Sequence Changes in a Minibinder against a DUF3310 Domain-Containing Protein

The minibinder studied here covers a mostly helical surface of a DUF3310 domain-containing protein from an unclassified Veillonella, a surface where apolar side chains lie among polar and charged ones. Structures and changes in binding alike are predicted, not measured.

Target sequence: MNDNVNKPEYYNRGKIEVWEFIEDQGLDYHTGNAVKYIARAGFKDPSKEVEDLQKAIAFLDRKIKVLEGTTNVNTKITNFLDFTETLTSKQREFLENKFNVCVDMLSAAIDNCIREETMHAEKECIKWFHSMLTYSSLIKCKPVQQKVTDLFKELQDIGIF

Starting binder, 64 residues: NTIERLDLLIEYRANPGPEARKKVREAFSKSGFSDPLLELLFASIMKRSPEELDELRRQLEEAR

Folding the sequences together gives this model.
Amino acid sequence: MNDNVNKPEYYNRGKIEVWEFIEDQGLDYHTGNAVKYIARAGFKDPSKEVEDLQKAIAFLDRKIKVLEGTTNVNTKITNFLDFTETLTSKQREFLENKFNVCVDMLSAAIDNCIREETMHAEKECIKWFHSMLTYSSLIKCKPVQQKVTDLFKELQDIGIF
Amino acid sequence: NTIERLDLLIEYRANPGPEARKKVREAFSKSGFSDPLLELLFASIMKRSPEELDELRRQLEEAR
């Protein structure tokens, strides 16, 4: 309601505000952000036109990767042998379950960023990444660390970190 | 071991400072985390309350 008073000129140069266009056409998070950066390139800050276009490309690249199903960050880790040296099997299972839940929730939040077209999915990505990182720090295991690294890179590619 | 590493995180949360940071960095350097991820770990721990970390320790011990 009162959010309508925050209409920056570089999104409102014609009869249609950019955010109104994004909502009207039902663009998702990634395609909507790509349109946002295209629309503002050279108008918000003329010295950053190339940078804005590069951000638009990064959002489109991420969308393509999700549609192709080529990201490896959605694979669960199922064998934590390297971290188990001082824990009981029940303690190992507890940590593995906590880590895998965080991975599942983060993967869903990333998919929501791409599919559901909500800007609040970014907050969920940050929340679940930090939770995943906490548990992964307790698990001394190269496959777990590789999974965390891959997810971090994925989040960087979509502009969250 | 895992409990010792968790206790270092609990200590860091309670008294963050350069020496506590150094202890965590030394203990976790073998985990394979890159330096940017290790800095994010410190941020992750500061986002949690001491009570949340104590609860995690209790849950891990109860799983024994």
């Amino acid at each position: 309601m009162n959010d309508n008073v925050n209409k920056p000129e570089y999104y409102n140069r014609g009869k249609i505000e950019v955010w109104e266009f994004i909502e009207d056409q039902g663009l998702d998070y990634h395609t909507g952000n790509a349109v946002k950066y295209i629309a503002r390139a050279g108008f918000k800050d003329p010295s950053k036109e190339v940078e804005d276009l590069q951000k638009a490309i990064a959002f489109l690249d991420r969308k393509i990767k999700v549609l192709e199903g080529t990201t490896n960050v959605n694979t669960k880790i199922t064998n934590f042998l390297d971290f188990t040296e001082t824990l009981t099997s029940k303690q190992r299972e507890f940590l593995e379950n906590k880590f895998n839940v965080c991975v599942d929730m983060l993967s869903a939040a990333i998919d929501n960023c791409i599919r559901e077209e909500t800007m609040h999915a970014e907050k969920e990505c940050i929340k679940w990444f930090h939770s995943m990182l906490t548990y992964s720090s307790l698990i001394k295991c190269k496959p777990v660390q590789q999974k965390v690294t891959d997810l971090f890179k994925e989040l960087q590619d979509i502009g969250i970190f | 071991n895992t409990i010792e590493r968790l206790d270092l995180l609990i200590e860091y949360r309670a008294n963050p400072g350069p020496e506590a940071r150094k202890k965590v960095r030394e203990a976790f350097s073998k985990s394979g985390f890159s330096d940017p991820l290790l800095e994010l770990l410190f941020a992750s721990i500061m986002k949690r309350s001491p009570e949340e970390l104590d609860e995690l320790r209790r849950q891990l011990e109860e799983a024994r």

On the target, Phe94, Leu95, Phe129, Leu133, Leu138, Val148 and Phe152 supply much of the apolar surface, while His130, Ser131, Thr134, Lys140 and Gln145 offer charge or hydrogen bonds. The starting binder meets them with four helices. In helix 1, binder Leu6 covers target Leu138. Binder Phe33, in a loop, sits against target Leu133, Ser136, Ser137 and Gln145. Helix 3 lays binder Leu37, Leu40 and Leu41 across the region from Phe129 to Phe152, and helix 4 sets binder Leu56 and Leu60 against Phe94 and Leu95. This design is the first template.

The first mutant, T2I/L6R, changes two positions in helix 1 and is expected to hurt binding badly. In the template, binder Thr2 rests on target Leu87 and its side chain hydrogen-bonds to the backbone of target Leu138, which Leu6 also covers. In the mutant the pose shifts, and neither Ile2 nor Arg6 holds a steady contact with the target. Binder Arg5 gains a salt bridge with target Glu122, but Leu56 leaves Phe94. A likely reason is that a charged arginine suits apolar Leu138 poorly, though the two substitutions cannot be separated. The template is unchanged.

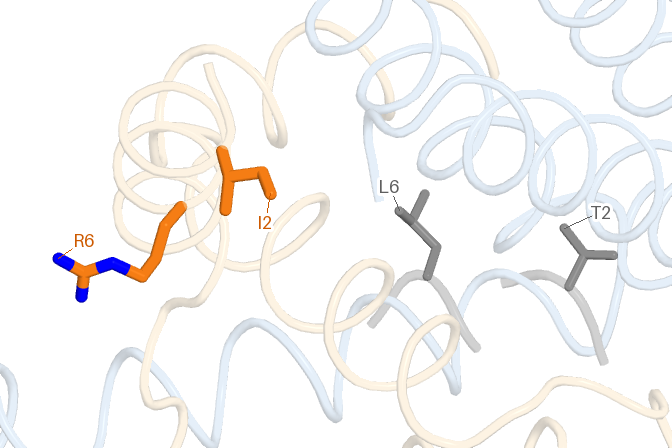
Close-up of T2I/L6R, with the old binder laid onto the new pose: old side chains are gray and new ones orange, and no target residue, which would be blue, is close enough to be drawn. Throughout, dashed lines are the polar contacts of just the one model drawn; the text follows the consensus of the predictions, so the two can differ.

The mutant L6Q/L56F pairs a substitution in helix 1 with one in helix 4, and a large loss of binding is predicted. Binder Leu6 covers target Leu138 in the template, and Leu56 lies against target Phe94 and Tyr135. The model does not settle on a reliable placement for the mutant, so its new contacts cannot be read. Polar glutamine is probably a weaker partner than leucine for Leu138; what phenylalanine does at position 56 remains open. The template stands.

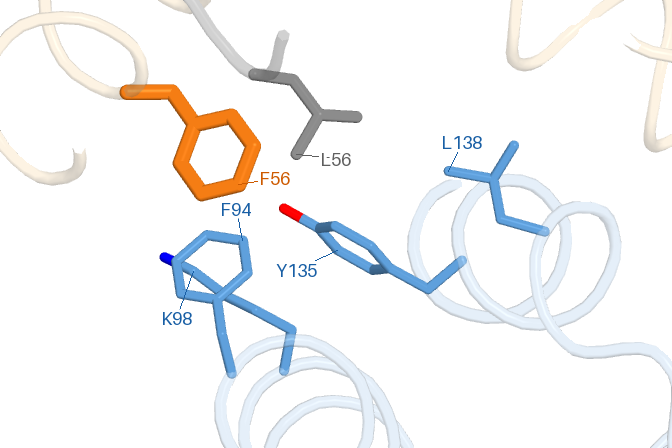
Close-up of L56F, laid onto the earlier design's pose, with target residues Phe94, Lys98, Tyr135 and Leu138.

Four substitutions make up the mutant N1E/L56H/L60I/R64Y, which is expected to hurt severely. In the template, binder Asn1 sits on target Thr86, Leu56 on Phe94 and Tyr135, and Arg64 on Gln91. Leu60 covers target Gln91 and Leu95, and its backbone hydrogen-bonds to Gln91. Here too the predicted complex is too uncertain for its contacts to be trusted. The more polar histidine may suit the aromatic pair at Phe94 and Tyr135 less well than leucine, but any of the four changes could be responsible. None is kept.

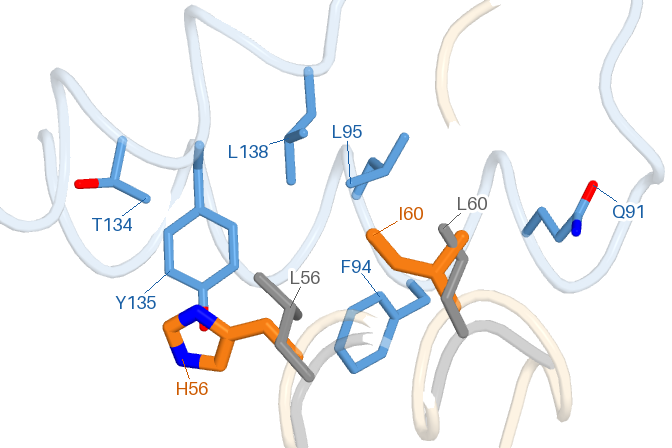
Close-up of L60I and L56H, with target residues Gln91, Phe94, Leu95, Thr134, Tyr135 and Leu138.

With N1S/T2V, at the start of the binder, binding is expected to improve, and the mutant becomes the template. Ser1 gives up the contact of Asn1 with target Thr86 and only grazes Glu85. Val2 keeps Leu87, adds packing against Leu138, and hydrogen-bonds through its backbone to Glu85, while the side-chain bond of Thr2 to the backbone of Leu138 disappears. Elsewhere, binder Pro36 reaches target Phe152 and the backbone of Ala63 bonds to Thr88. Valine, being less polar than threonine, probably sits better between two leucines, although N1S is not tested apart from it.

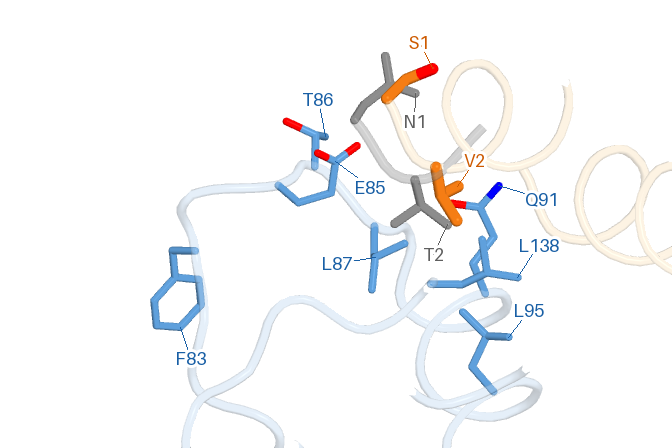
Close-up of T2V and N1S, with target residues Glu85, Thr86, Leu87 and Leu138 among those drawn.

The next mutant, S31D/L40Q, is also expected to help, and both substitutions are carried forward. In helix 2, Ser31 loses a backbone hydrogen bond to target Gln145, and the new Asp31 lies against target Lys140. In helix 3, Gln40 keeps the contacts of Leu40 with target Phe152 and Phe161, leaves Phe129, and adds a hydrogen bond to His130. Binder Lys47 also bonds to His130, while Arg48 loses its bond to Ser131 and keeps the one to Thr134. Opposite charges at Asp31 and Lys140 may account for part of the gain; the share of each substitution is unknown.

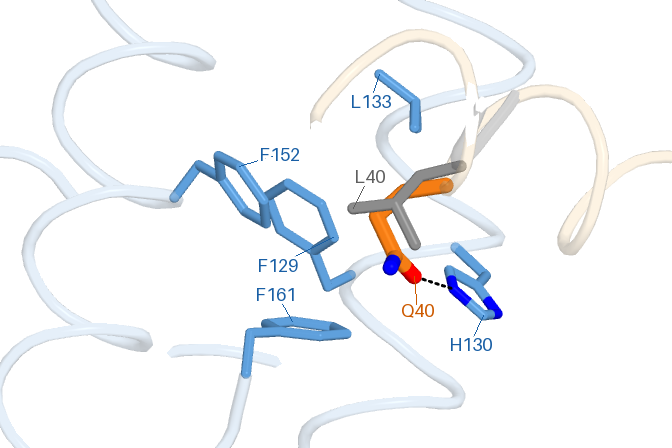
Close-up of L40Q, with target residues Phe129, His130, Leu133, Phe152 and Phe161.

The mutant L6A/L37F/A43M/K47A alters one position in helix 1 and three in helix 3, and the prediction is a large loss. The template has binder Leu6 on target Leu138, Leu37 among Phe129, Leu133, Val148 and Phe152, Ala43 just touching His130, and Lys47 bonded to His130. No dependable pose emerges for the mutant, so its own contacts are unknown. Alanine is probably too small to cover Leu138 as leucine does, but the other three changes may matter as much. The template is retained.

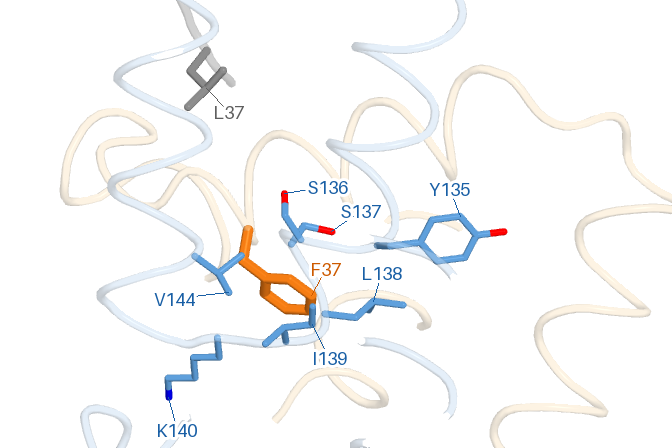
Close-up of L37F, laid onto the earlier design's pose, with target residues Ser136, Ser137, Leu138 and Lys140 among those drawn.

Q40A/R48F is expected to hurt, and the template stays. Ala40 gives up the hydrogen bond of Gln40 to target His130 and its contacts with Phe152 and Phe161, keeping only light touches on Phe129, His130 and Leu133. Phe48, in the loop after helix 3, spreads over target Ser131, Thr134 and Tyr135 but loses the bond that Arg48 makes to Thr134. Binder Lys47 also loses its bond to His130. One plausible reading is that phenylalanine, with no polar group in its side chain, does not make up for the lost bond to Thr134.

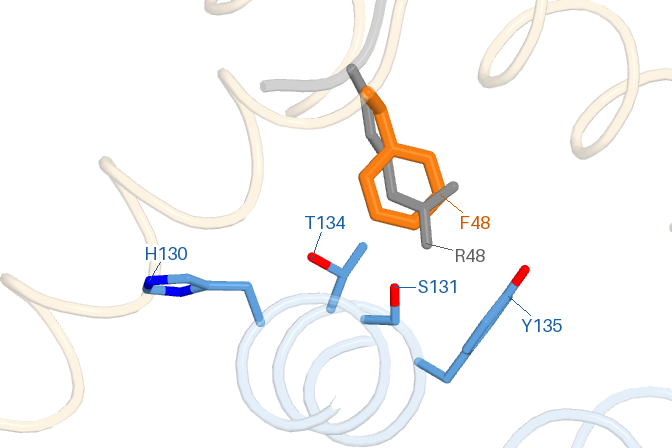
Close-up of R48F, with target residues His130, Ser131, Thr134 and Tyr135.

In the mutant L41G/A63P, one substitution falls in helix 3 and the other near the end of helix 4; binding is predicted to weaken. Binder Leu41 covers target Leu133 and Ser137, whereas Gly41 only brushes Leu133. Ala63 hydrogen-bonds through its backbone to Thr88 and lies on Lys90 and Gln91; Pro63 loses that bond and barely reaches Lys90. Binder Phe33 also withdraws from Leu133 and Ser137. Glycine, without a side chain, probably leaves apolar surface uncovered, though the proline may contribute. Neither change is adopted.

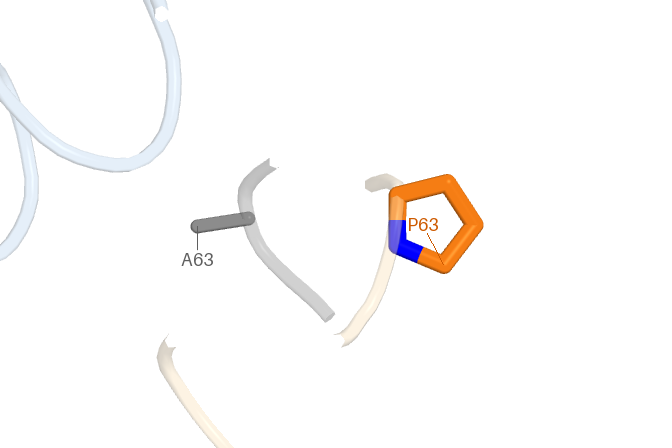
Close-up of A63P, with the old binder laid onto the new pose and no target residue close enough to be drawn.

R5E/D31L changes two binder positions that face target Lys140, and it too is expected to hurt. The side chain of Arg5 hydrogen-bonds to the backbone of target Ser137 while lying close to the like charge of Lys140; Glu5 drops that bond and forms a salt bridge with Lys140. Leu31 still touches Lys140 and adds Ser137 and Gln145. These contacts do not explain the loss by themselves. Possibly apolar leucine suits charged Lys140 less well than aspartate does. The template keeps Arg5 and Asp31.

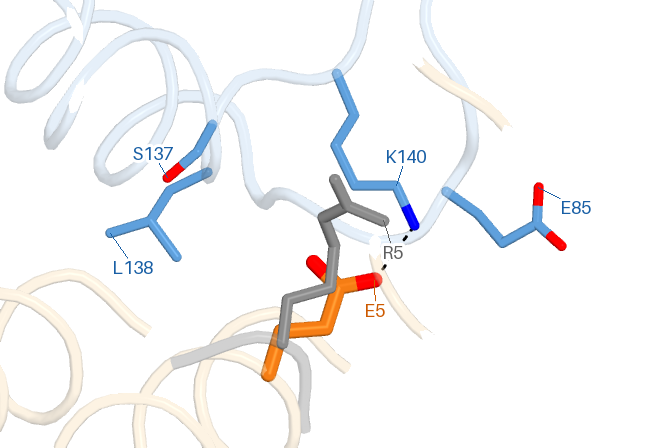
Close-up of R5E, with target residues Glu85, Ser137, Leu138 and Lys140.

For F33W/Q40P/S44A/R48F, the prediction is a large loss, and the model places the binder differently on the target. Trp33 moves from the Leu133, Ser137 and Gln145 region to Leu87, Thr88 and Gln91. Pro40 lies on Phe83, Ala44 on Phe80 and Phe83, and Phe48 on Lys76, Ile77 and Phe80. The hydrogen bonds that Gln40, Ser44 and Arg48 make to His130 and Thr134 are all gone. Three polar side chains are replaced by apolar ones, which may favor the move, but no single substitution can be blamed, and tryptophan is not tested here in its usual surroundings. The template does not change.

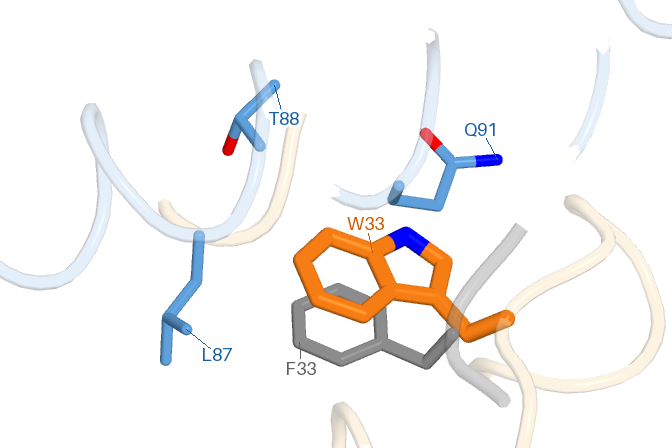
Close-up of F33W, with the old binder laid onto the new pose and target residues Leu87, Thr88 and Gln91.

V2T/Q40I is expected to hurt, so Val2 and Gln40 remain. Thr2 still touches target Leu87 and Leu138 and gains side-chain hydrogen bonds to Glu85 and to the backbone of Leu138. Ile40 touches Phe129, Leu133, Phe152 and Phe161 but no longer bonds to His130, and binder Lys47 loses its bond there as well. The contact changes point both ways and do not settle the matter. Threonine may simply be too polar beside Leu87 and Leu138.

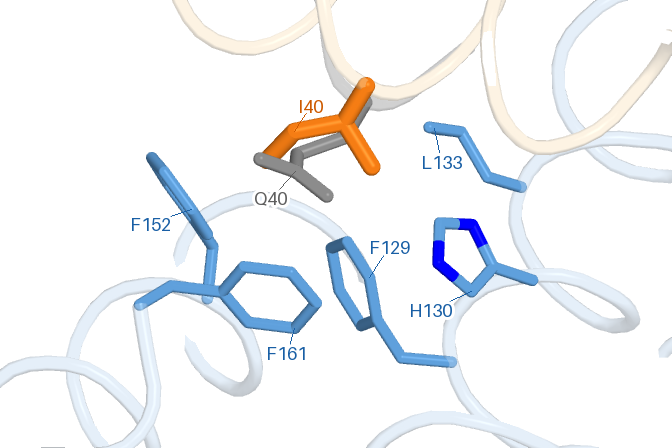
Close-up of Q40I, with target residues Phe129, His130, Leu133, Phe152 and Phe161.

The mutant F28L/F33W/L38I/R48Q is expected to help, and all four substitutions enter the template. Leu28 keeps the contact of Phe28 with target Ser137. Trp33 holds Leu133 and Gln145, exchanges Ser137 for Ser136, and adds Val148. Position 38 has no steady target contact before or after. Gln48 preserves the hydrogen bond to Thr134 without the packing of Arg48. The larger aromatic side chain of tryptophan probably covers more of the surface around Leu133 and Val148, but the gain belongs to the set.

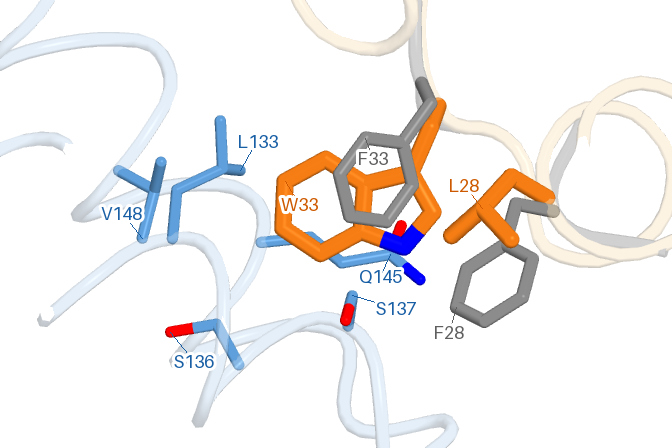
Close-up of F33W and F28L, with target residues Leu133, Ser136, Ser137, Gln145 and Val148.

W33R/A63D is expected to hurt badly. Arg33 replaces the broad contact of Trp33 with target Leu133, Ser136, Gln145 and Val148 by one side-chain hydrogen bond to the backbone of Ser136. Asp63, by contrast, keeps every contact of Ala63, including the backbone bond to Thr88. The contacts therefore point toward position 33, where a charged side chain probably suits Leu133 and Val148 poorly, although an effect of Asp63 is not excluded. The template holds.

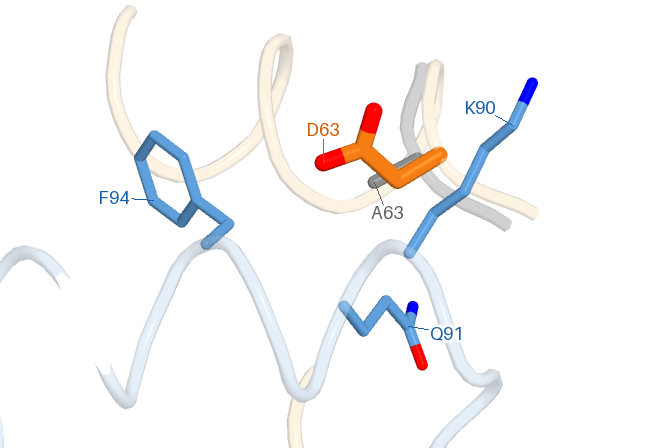
Close-up of A63D, with target residues Lys90, Gln91 and Phe94.

L41P/L56Y also brings a large predicted loss, and the pose shifts. Pro41 leaves target Leu133 and only grazes Ser137. Tyr56 retains Phe94 and Tyr135 and adds Lys98 and Leu138, so a longer contact list does not rescue this mutant. Binder Val2 moves from Leu87 to Leu95, and the backbone bond of Asp31 to Gln145 is lost. The smaller proline probably covers Leu133 less well than leucine, but the part played by tyrosine is unresolved. Both leucines stay.

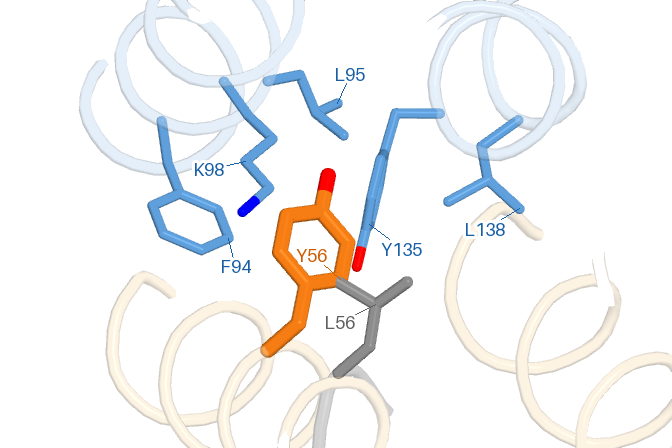
Close-up of L56Y, with target residues Phe94, Leu95, Lys98, Tyr135 and Leu138.

Q40A/R64Q is expected to make almost no difference, and the template is left alone. Ala40 loses the bond to target His130 and the contacts with Phe152 and Phe161. Gln64, like Arg64, only skims Thr88 and Gln91. Meanwhile binder Leu9 reaches Leu138, Leu37 reaches Val148, and Ser44 gains a side-chain bond to His130 while losing its bond to Thr134. The new apolar contacts may offset what the smaller alanine gives up.

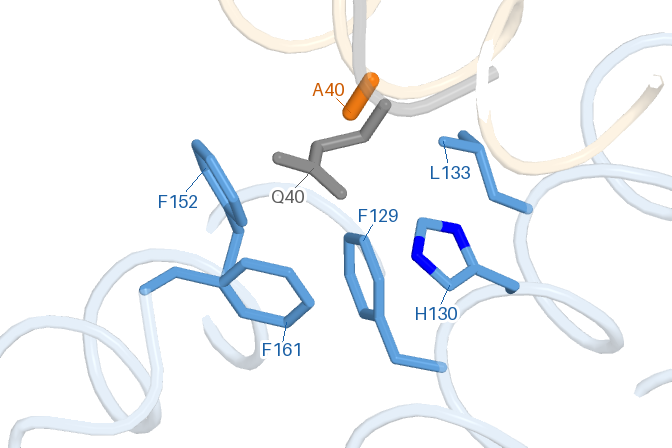
Close-up of Q40A, with target residues Phe129, His130, Leu133, Phe152 and Phe161.

R5S/A63Y is likewise predicted to be neutral, and it does not displace the template. Ser5 loses the bond of Arg5 to the backbone of target Ser137 and its contact with Leu138, but hydrogen-bonds to Lys140. Tyr63 keeps the backbone bond to Thr88 and the contacts with Lys90 and Gln91, and adds Phe94. The aromatic contact with Phe94 may balance the loss at position 5.

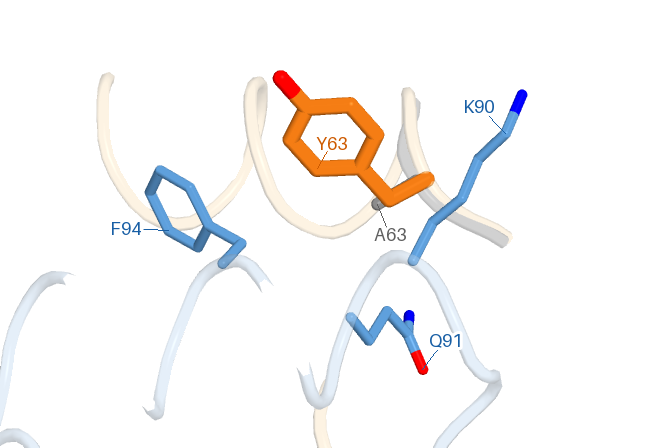
Close-up of A63Y, with target residues Lys90, Gln91 and Phe94.

The best design overall is therefore the template created by F28L/F33W/L38I/R48Q, which also carries N1S, T2V, S31D and L40Q. It is predicted to bind far better than the starting design, and the model is confident of its interface.

Final binder: SVIERLDLLIEYRANPGPEARKKVREALSKDGWSDPLIEQLFASIMKQSPEELDELRRQLEEAR

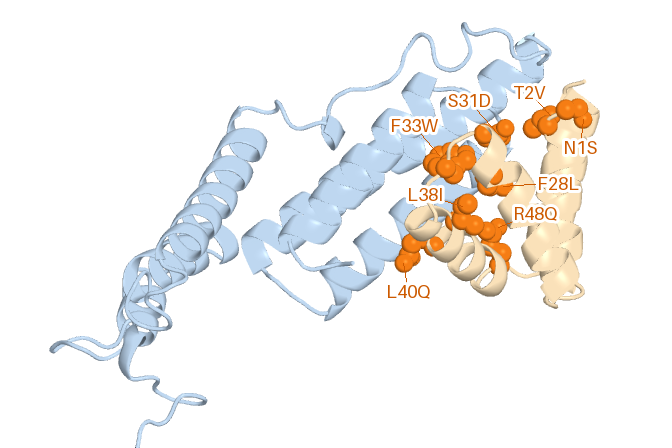
The whole final complex, with the target in pale blue, the binder in pale orange, and the side chains that differ from the start as orange spheres.

Taken together, the predictions favor a binder that keeps apolar side chains on the apolar parts of this target. Leucine at binder positions 6 and 41 covers Leu138 and the Leu133 region, and every replacement tried there accompanies a loss. Leucine at 56, facing Phe94 and Tyr135, follows the same pattern against phenylalanine, histidine and tyrosine. Leu37 and Leu60 look worth keeping, on the evidence of one mixed mutant each. Position 33 favors a large aromatic residue: tryptophan belongs to the best set, while arginine accompanies a large loss. At position 2, valine appears preferable to threonine beside Leu87 and Leu138. All these changes come in combinations, so each preference remains provisional.

Polar groups are favored where the target offers partners. Aspartate at 31 suits Lys140, and glutamine at 48 keeps a hydrogen bond to Thr134 that phenylalanine cannot. Glutamine at 40 serves well but is not clearly essential, since alanine there is once harmful and once neutral in different company. Positions 5 and 63 tolerate serine and tyrosine together, and glutamine at 64 appears harmless. The predictions advise against charge on the Leu138 and Leu133 surfaces, against glycine or proline at position 41, and against judging a substitution by its number of contacts alone.